Engineer: What surface of the target does this binder cover?

Analyst: A largely hydrophobic face of a bacterial AlkB family alpha-ketoglutarate-dependent dioxygenase, along with an exposed strand edge. The structures and binding effects here all come from computation, and none is a measurement.

Engineer: The target sequence is ARCESLANTPFNSVLENLYRDGQDSMGWHQDNEPELGRNPVIASLNLGDTRRFVLRNLHCKTQIEYELGHGALLIMAGELQHHWRHCVPKTAKPKGERINLTFRHILNY

The 94-residue starting minibinder is MSERERRVLELLRRAARELADESPEELEEDFLEALRLVRRAAREDDEEGLAEAMERRFAEHPERATRARGYPPESGEPPLFGYIFILNIFRPRQ

A model of the two together, with the target as the first chain:
């Protein structure tokens, strides 16, 4: 492994989530904690089986959906976290394992 | 090396063994390249510059792009107020 390479990444926080099957999920939320700054750039790497990723506007019923499969790197930026919440819904469909790595920069204040 | 970093490398190696036919070294290199792209985009400190950098990246490497970019306001849907980029970090098979 290249420990020095990871220590030099632009992010200082990684959240790991293992989805063992379709019953593992992530509820509606925003990445808007103050320690992330006003307009955080969030990088989310997905490995393994495909899961739906859903965004819903906070003020109306508009939804945007993506299917994030093996190797998908999702980048969220700008004011997105102030206007949309997101989730990975449960599914009854047969699903294999999925590993999600969410990279964020936490401010030291 | 931090415990968090060690855990990430372990997860990548496990994924390489079970989910991809790429070597762990190639997976790590592609992952680090993706992180450098994201770091460059985060440093632009404006949404237009970020969008241009990501669109240039997609144009230079169309084989890795799966979904792209900010939601255009002319679609009649509420504005995104930001950007969403989705790319695949694995090289496509020829």
């Amino acid at each position: 492994a290249r420990c020095e390479s990871l220590a030099n990444t632009p992010f200082n926080s990684v959240l790991e989530n293992l989805y063992r099957d379709g019953q593992d999920s992530m509820g509606w939320h925003q990445d808007n904690e103050p320690e992330l700054g006003r307009n955080p750039v969030i990088a989310s790497l997905n490995l393994g089986d495909t899961r739906r990723f859903v965004l819903r506007n906070l003020h109306c019923k508009t939804q945007i959906e993506y299917e994030l499969g093996h190797g998908a790197l999702l980048i969220m930026a700008g004011e997105l976290q102030h206007h949309w919440r997101h989730c990975v819904p449960k599914t009854a469909k047969p699903k294999g394992e999925r590993i999600n790595l969410t990279f964020r920069h936490i401010l030291n204040y | 090396m931090s415990e968090r970093e060690r855990r990430v490398l372990e997860l990548l190696r496990r994924a390489a063994r079970e989910l991809a036919d790429e070597s762990p070294e190639e997976l790590e290199e592609d992952f680090l390249e993706a992180l450098r792209l994201v770091r460059r985009a985060a440093r632009e400190d404006d949404e237009e510059g970020l969008a241009e950098a990501m669109e240039r990246r997609f144009a230079e490497h169309p084989e890795r792009a799966t979904r792209a970019r900010g939601y255009p306001p002319e679609s009649g849907e509420p504005p995104l107020f930001g950007y969403i980029f989705i790319l695949n970090i694995f090289r496509p098979r020829q």

How do they fit together?

Analyst: The binder's helices lie over target Phe11, Leu45, Leu47 and Phe103, while a strand near its C-terminus pairs with the target backbone from Gly71 to Ala77. Each step makes replacements in the parent sequence, meaning the best design so far.

Engineer: What happens with Arg14Phe + Ala34Lys + Leu35Ile + Ile84Val?

Analyst: Predicted affinity is lower, and the binder cannot be placed reliably. In the parent, Leu35 rests on target Thr9 and Phe11, and Ile84 on target Leu55, Tyr66 and Leu80. Reshaping these side chains may loosen the fit, as might putting lysine near target Leu73.

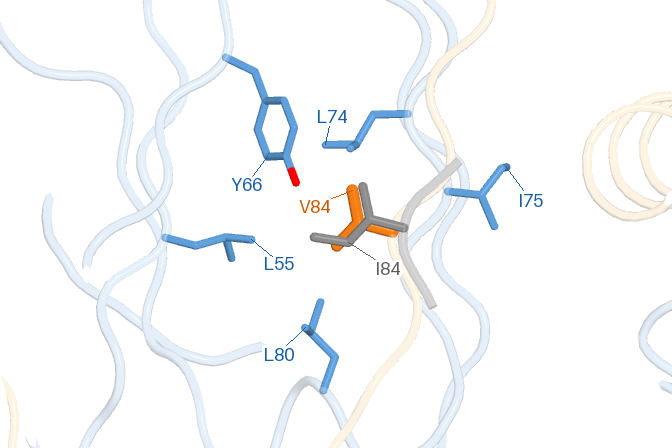
Binder Ile84Val near target Leu55, Tyr66 and Leu80, with the old side chain gray, the new one orange and target residues blue. Each close-up shows one of several predicted models, with close polar atoms joined by dashes; the text counts only contacts that most of the models share.

Engineer: And Leu80Phe in the binder?

Analyst: Predicted affinity is about the same, so the parent stays. The ring meets target Leu80 and Trp84, as leucine does, though a backbone hydrogen bond to Trp84 disappears. Either hydrophobic side chain seems to serve.

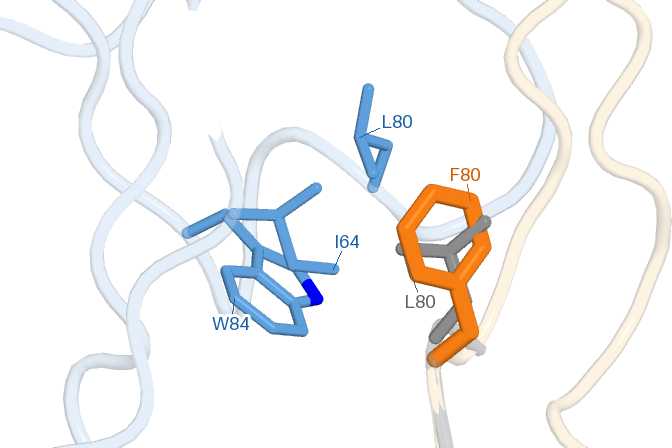
Binder Leu80Phe beside target Ile64, Leu80 and Trp84.

Engineer: What does Leu19Gln do?

Analyst: It gives higher predicted affinity and becomes the parent. Leucine in this loop touches target Leu47, Gly48 and His70, whereas glutamine only grazes His70. Binder Ala15 and Ala20 also lose contacts, so the contacts do not explain the gain.

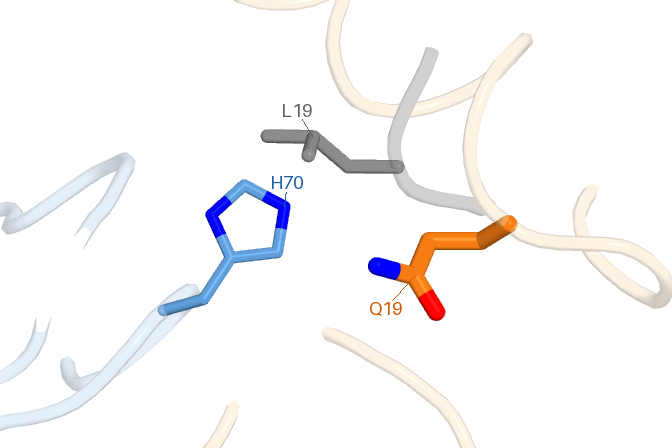
Binder Leu19Gln near target His70, with the old binder overlaid on the new pose.

Engineer: What about Gly70Leu?

Analyst: Predicted affinity holds level, and it is not kept. Glycine has no lasting contact, while leucine reaches target Leu80 and Trp84. However, binder Pro78 and Leu80 lose contacts in that region, which suggests an exchange with no net benefit.

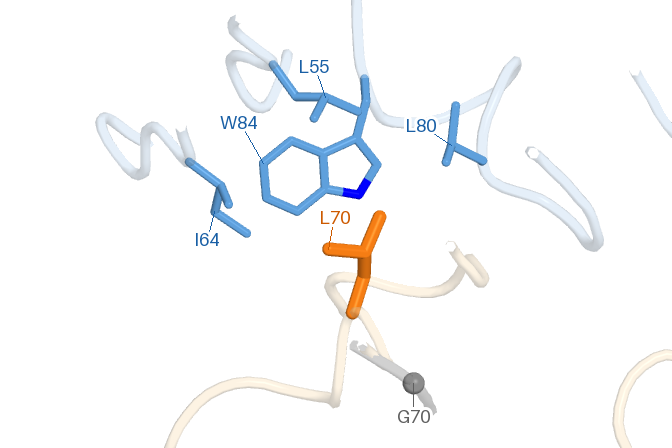
Binder Gly70Leu near target Leu80 and Trp84, with the old binder overlaid on the new pose.

Engineer: How does Gln19Val + Ile84Val + Asn88Pro + Phe90Leu fare?

Analyst: This set has lower predicted affinity, and the binder shifts. Val84 touches target Tyr66 and Leu74 but misses Leu55 and Leu80. Pro88 lacks asparagine's hydrogen bond to the target His70 backbone, and Val19 and Leu90 have no stable contact. Binder Arg7 also loses its salt bridge to target Glu16. No single replacement can be blamed.

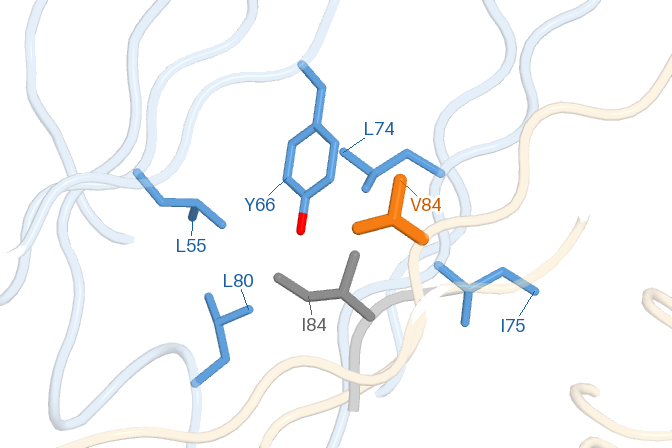
Binder Ile84Val among target Leu55, Tyr66, Leu74 and Leu80.

Engineer: And Gln19Leu + Ile84Phe + Asn88Ala + Phe90His?

Analyst: Predicted affinity is far lower, with no dependable binding arrangement. Phenylalanine may crowd the hollow that Ile84 fills. But the set also undoes the gain at position 19, removes the Asn88 side chain's hydrogen bond and puts a more polar ring by target Leu47.

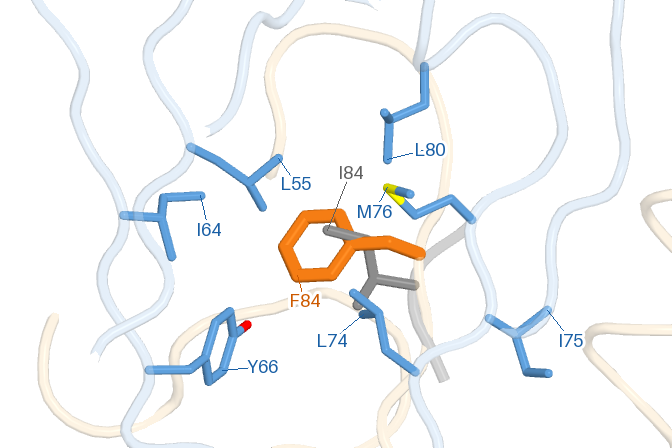
Binder Ile84Phe among target Leu55, Tyr66, Met76 and Leu80.

Engineer: What follows from Arg7Gly + Phe85Asp?

Analyst: Much lower predicted affinity, and the complex is too uncertain to read. Glycine cannot form the salt bridge to target Glu16 and tends to weaken helices. Aspartate puts a charge where Phe85 lies against target Ile75, and it is a poor strand former. Either could account for the drop.

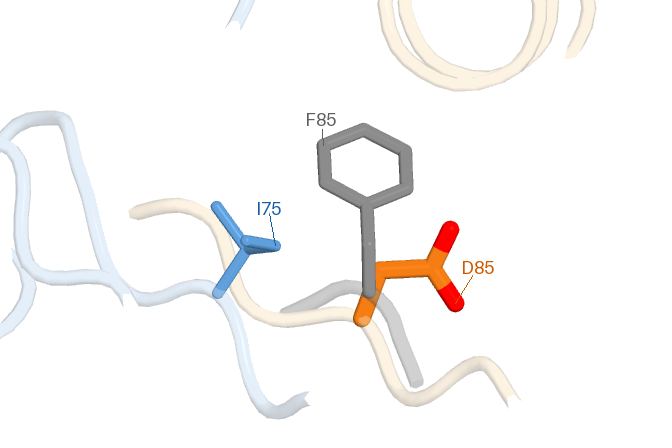
Binder Phe85Asp beside target Ile75.

Engineer: What about Phe81Tyr?

Analyst: There is no real change in predicted affinity, so phenylalanine stays. Tyrosine preserves the backbone hydrogen bonds to target Glu79 and Leu80 and the contact with His83, and also touches Glu79. This polar rim apparently accepts a hydroxyl without rewarding it.

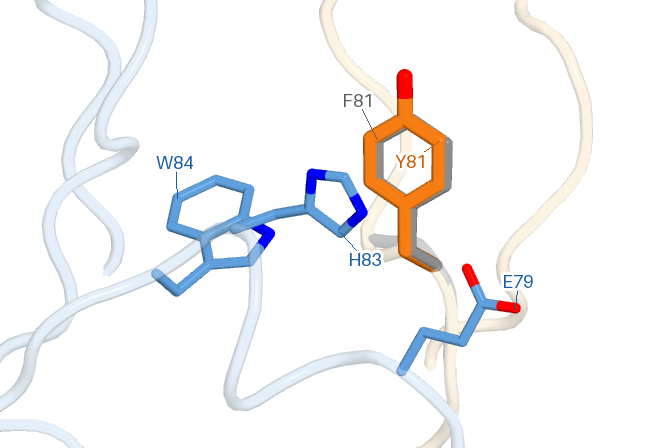
Binder Phe81Tyr near target Glu79, His83 and Trp84.

Engineer: How about Leu35Trp + Pro78Tyr + Pro79Gly + Tyr83Asp?

Analyst: Predicted affinity comes out lower. Trp35 retains target Phe11 and Phe103 but loses Pro10, and Tyr78 trades target Thr62 and Trp84 for His83. Asp83 still pairs with the target Ala77 backbone, but binder positions 79 and 80 lose their hydrogen bonds to Trp84. Removing both prolines may slacken that loop.

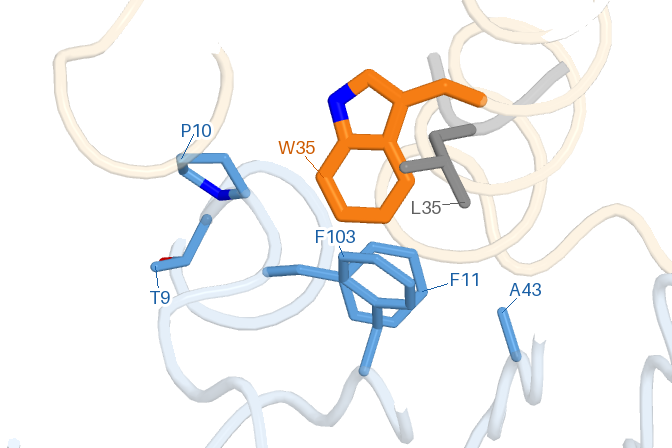
Binder Leu35Trp near target Pro10, Phe11 and Phe103.

Engineer: And Leu11Phe + Leu32Tyr + Arg39Tyr + Met54Asn?

Analyst: Predicted affinity is essentially unchanged, and the parent stands. Binder Phe11 adds target Glu16 and Ile99 to its contact with Leu101. Tyr32 moves from target Ser5 and Leu6 to Ala7 and Thr9, and Tyr39 reaches target Phe11 and Val41. Asn54 gives up methionine's contact with target Ile75, so gains and losses may cancel.

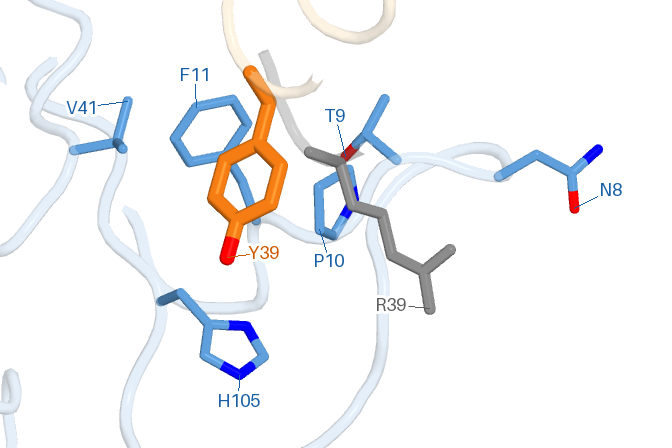
Binder Arg39Tyr near target Pro10, Phe11 and Val41.

Engineer: What does Glu47Pro + Arg69Pro do?

Analyst: Predicted affinity is far higher, and both enter the parent sequence. Pro47 touches target Gly78, as glutamate does, and position 69 remains at the fringe. Binder Tyr71 gains target Ile64, while Phe85 and Asn88 lose contacts. That hardly explains so large a gain. Proline restricts the backbone and might hold the binder in a suitable shape, but neither replacement appears alone.

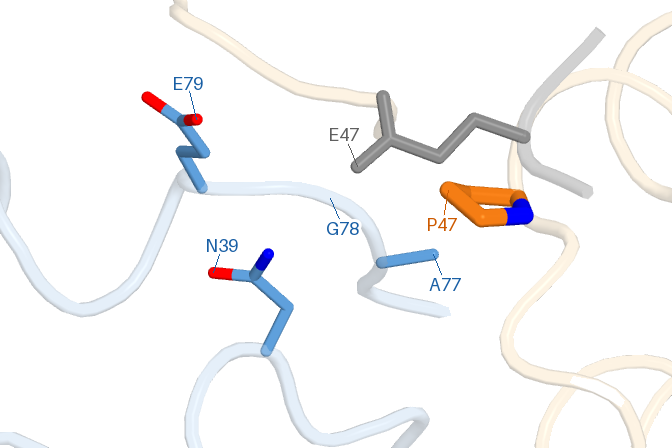
Binder Glu47Pro near target Ala77, Gly78 and Glu79.

Engineer: What about Val8Ala + Val38Ala + Ile89Leu + Phe90Leu?

Analyst: Together they give higher predicted affinity and are carried forward. Ala8 only brushes target Leu101 and Phe103, which valine contacts fully. Ala38 keeps target Phe11 but gives up Val41, Ala43 and Ile75. Leu89 preserves the backbone bond to target Gly71, and Leu90 still meets His70 and Gly71. Smaller side chains may let the helices settle better, although the contacts do not show why the set helps.

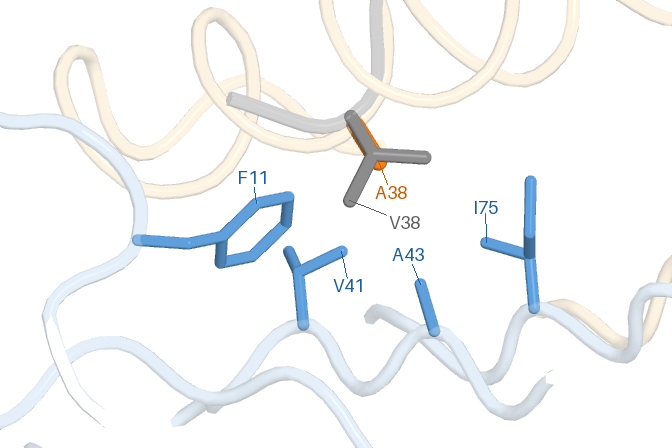
Binder Val38Ala near target Phe11, Val41, Ala43 and Ile75.

Engineer: What does Gly70Leu do in this parent?

Analyst: Here predicted affinity is lower. Leucine again reaches target Leu80 and Trp84, and binder Pro78 and Leu80 again lose contacts. This time binder Phe81 also loses its backbone bond to target Glu79. In both backgrounds leucine seems to compete with the loop already there, at a greater cost in this one.

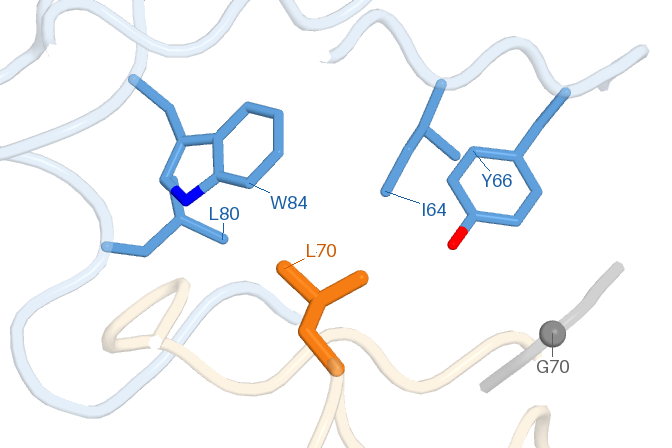
Binder Gly70Leu near target Ile64, Leu80 and Trp84, with the old binder overlaid on the new pose.

Engineer: And Leu11Tyr + Leu35Arg + Pro78Ile + Phe85Leu?

Analyst: Far lower predicted affinity results. Tyr11 adds target Ile99 and Leu101, Ile78 trades target Cys60 for Trp84, and Leu85 keeps the strand pairing. Arg35 loses target Phe103 and brings charge to an aromatic patch, a plausible cause that is not isolated. Binder Arg7 also stops resting against target Glu16.

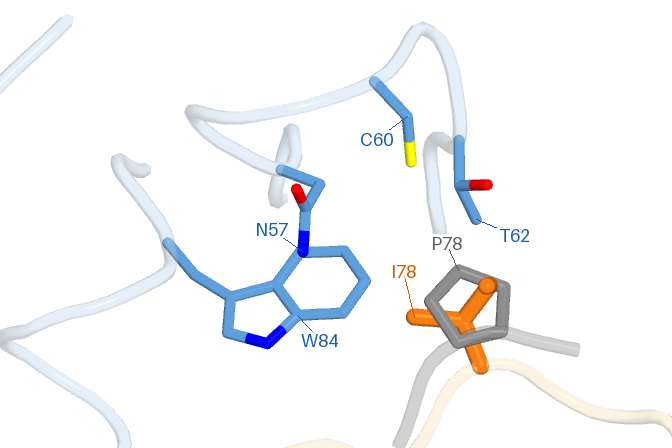
Binder Pro78Ile near target Cys60, Thr62 and Trp84.

Engineer: How does Arg43Lys + Leu87Phe fare?

Analyst: Predicted affinity hardly moves, so neither is kept. Lys43 reaches target His105, whereas arginine just skims Pro10. Phe87 loses leucine's side-chain contact with target Leu73 but retains the backbone bond, which may matter more here.

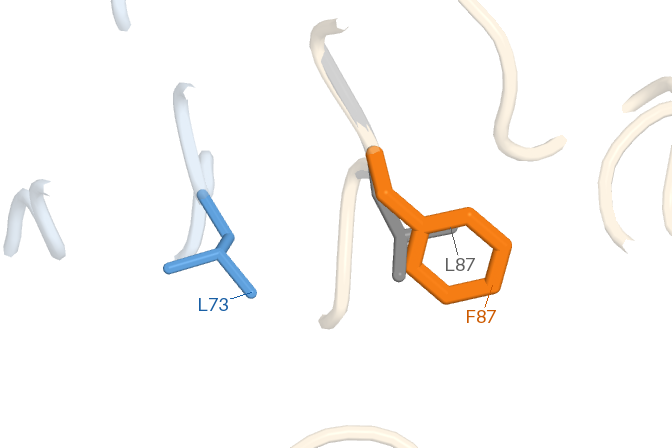
Binder Leu87Phe beside target Leu73.

Engineer: What about Ala68Tyr?

Analyst: Predicted affinity stays much the same, and alanine remains. Both side chains touch target Tyr66, and the larger ring finds no additional partner.

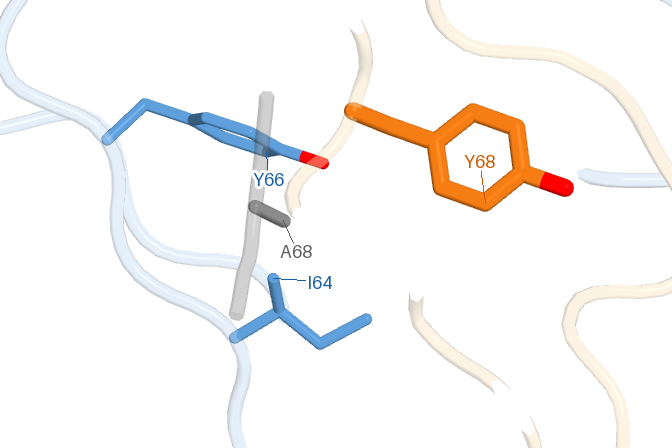
Binder Ala68Tyr near target Ile64 and Tyr66.

Engineer: And Arg4Gln + Ala34Ser + Leu50Tyr + Leu80Met?

Analyst: Predicted affinity is much lower. Gln4 and Ser34 keep similar contacts, Tyr50 now presses on target Ile75, and Met80 adds target Ile64 but loses the backbone bond to Trp84. Elsewhere, binder Arg7, Leu35 and Pro78 lose contacts with target Glu16, Phe103 and Thr62, respectively. The bulkier Tyr50 might unseat the helices, but the cause is unresolved.

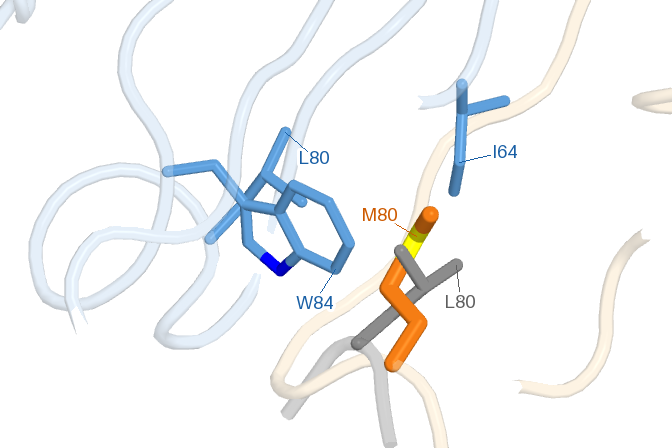
Binder Leu80Met near target Ile64, Leu80 and Trp84.

Engineer: Which design is best overall?

Analyst: The one carrying Val8Ala + Leu19Gln + Val38Ala + Glu47Pro + Arg69Pro + Ile89Leu + Phe90Leu. Its predicted affinity is far higher than the starting design's, and its interface is modelled with confidence.

Its sequence is MSERERRALELLRRAAREQADESPEELEEDFLEALRLARRAAREDDPEGLAEAMERRFAEHPERATRAPGYPPESGEPPLFGYIFILNLLRPRQ

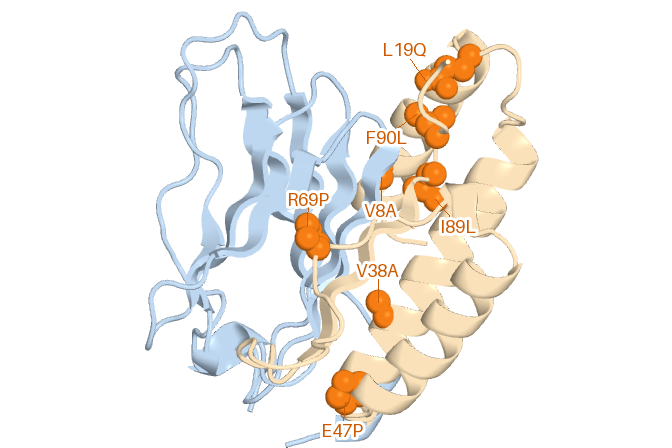
The whole final complex, with the target pale blue, the binder pale orange and side chains that differ from the start shown as orange spheres.

Engineer: So what does this target want from a binder?

Analyst: The predictions favor backbone pairing from binder positions 81, 83, 85, 87 and 89 to the target stretch from Gly71 to Leu80, with Ile84 and Ile86 supplying branched hydrophobic side chains around target Tyr66. On the helices, they favor hydrophobic Phe31 and Leu35 against target Phe103, and Arg7 opposite target Glu16. Every set that replaces Arg7, Leu35, Ile84 or Phe85 has lower predicted affinity, though none isolates those positions.

They also favor glutamine at 19, the prolines at 47 and 69 as a pair, and alanines at 8 and 38 together with leucines at 89 and 90. Position 80 accepts leucine or phenylalanine, and 81 phenylalanine or tyrosine. The predictions argue against leucine at 70 and, less directly, against charges on the hydrophobic patches or removing the prolines at 78 and 79. Extra bulk and extra contacts are not enough by themselves to raise predicted affinity.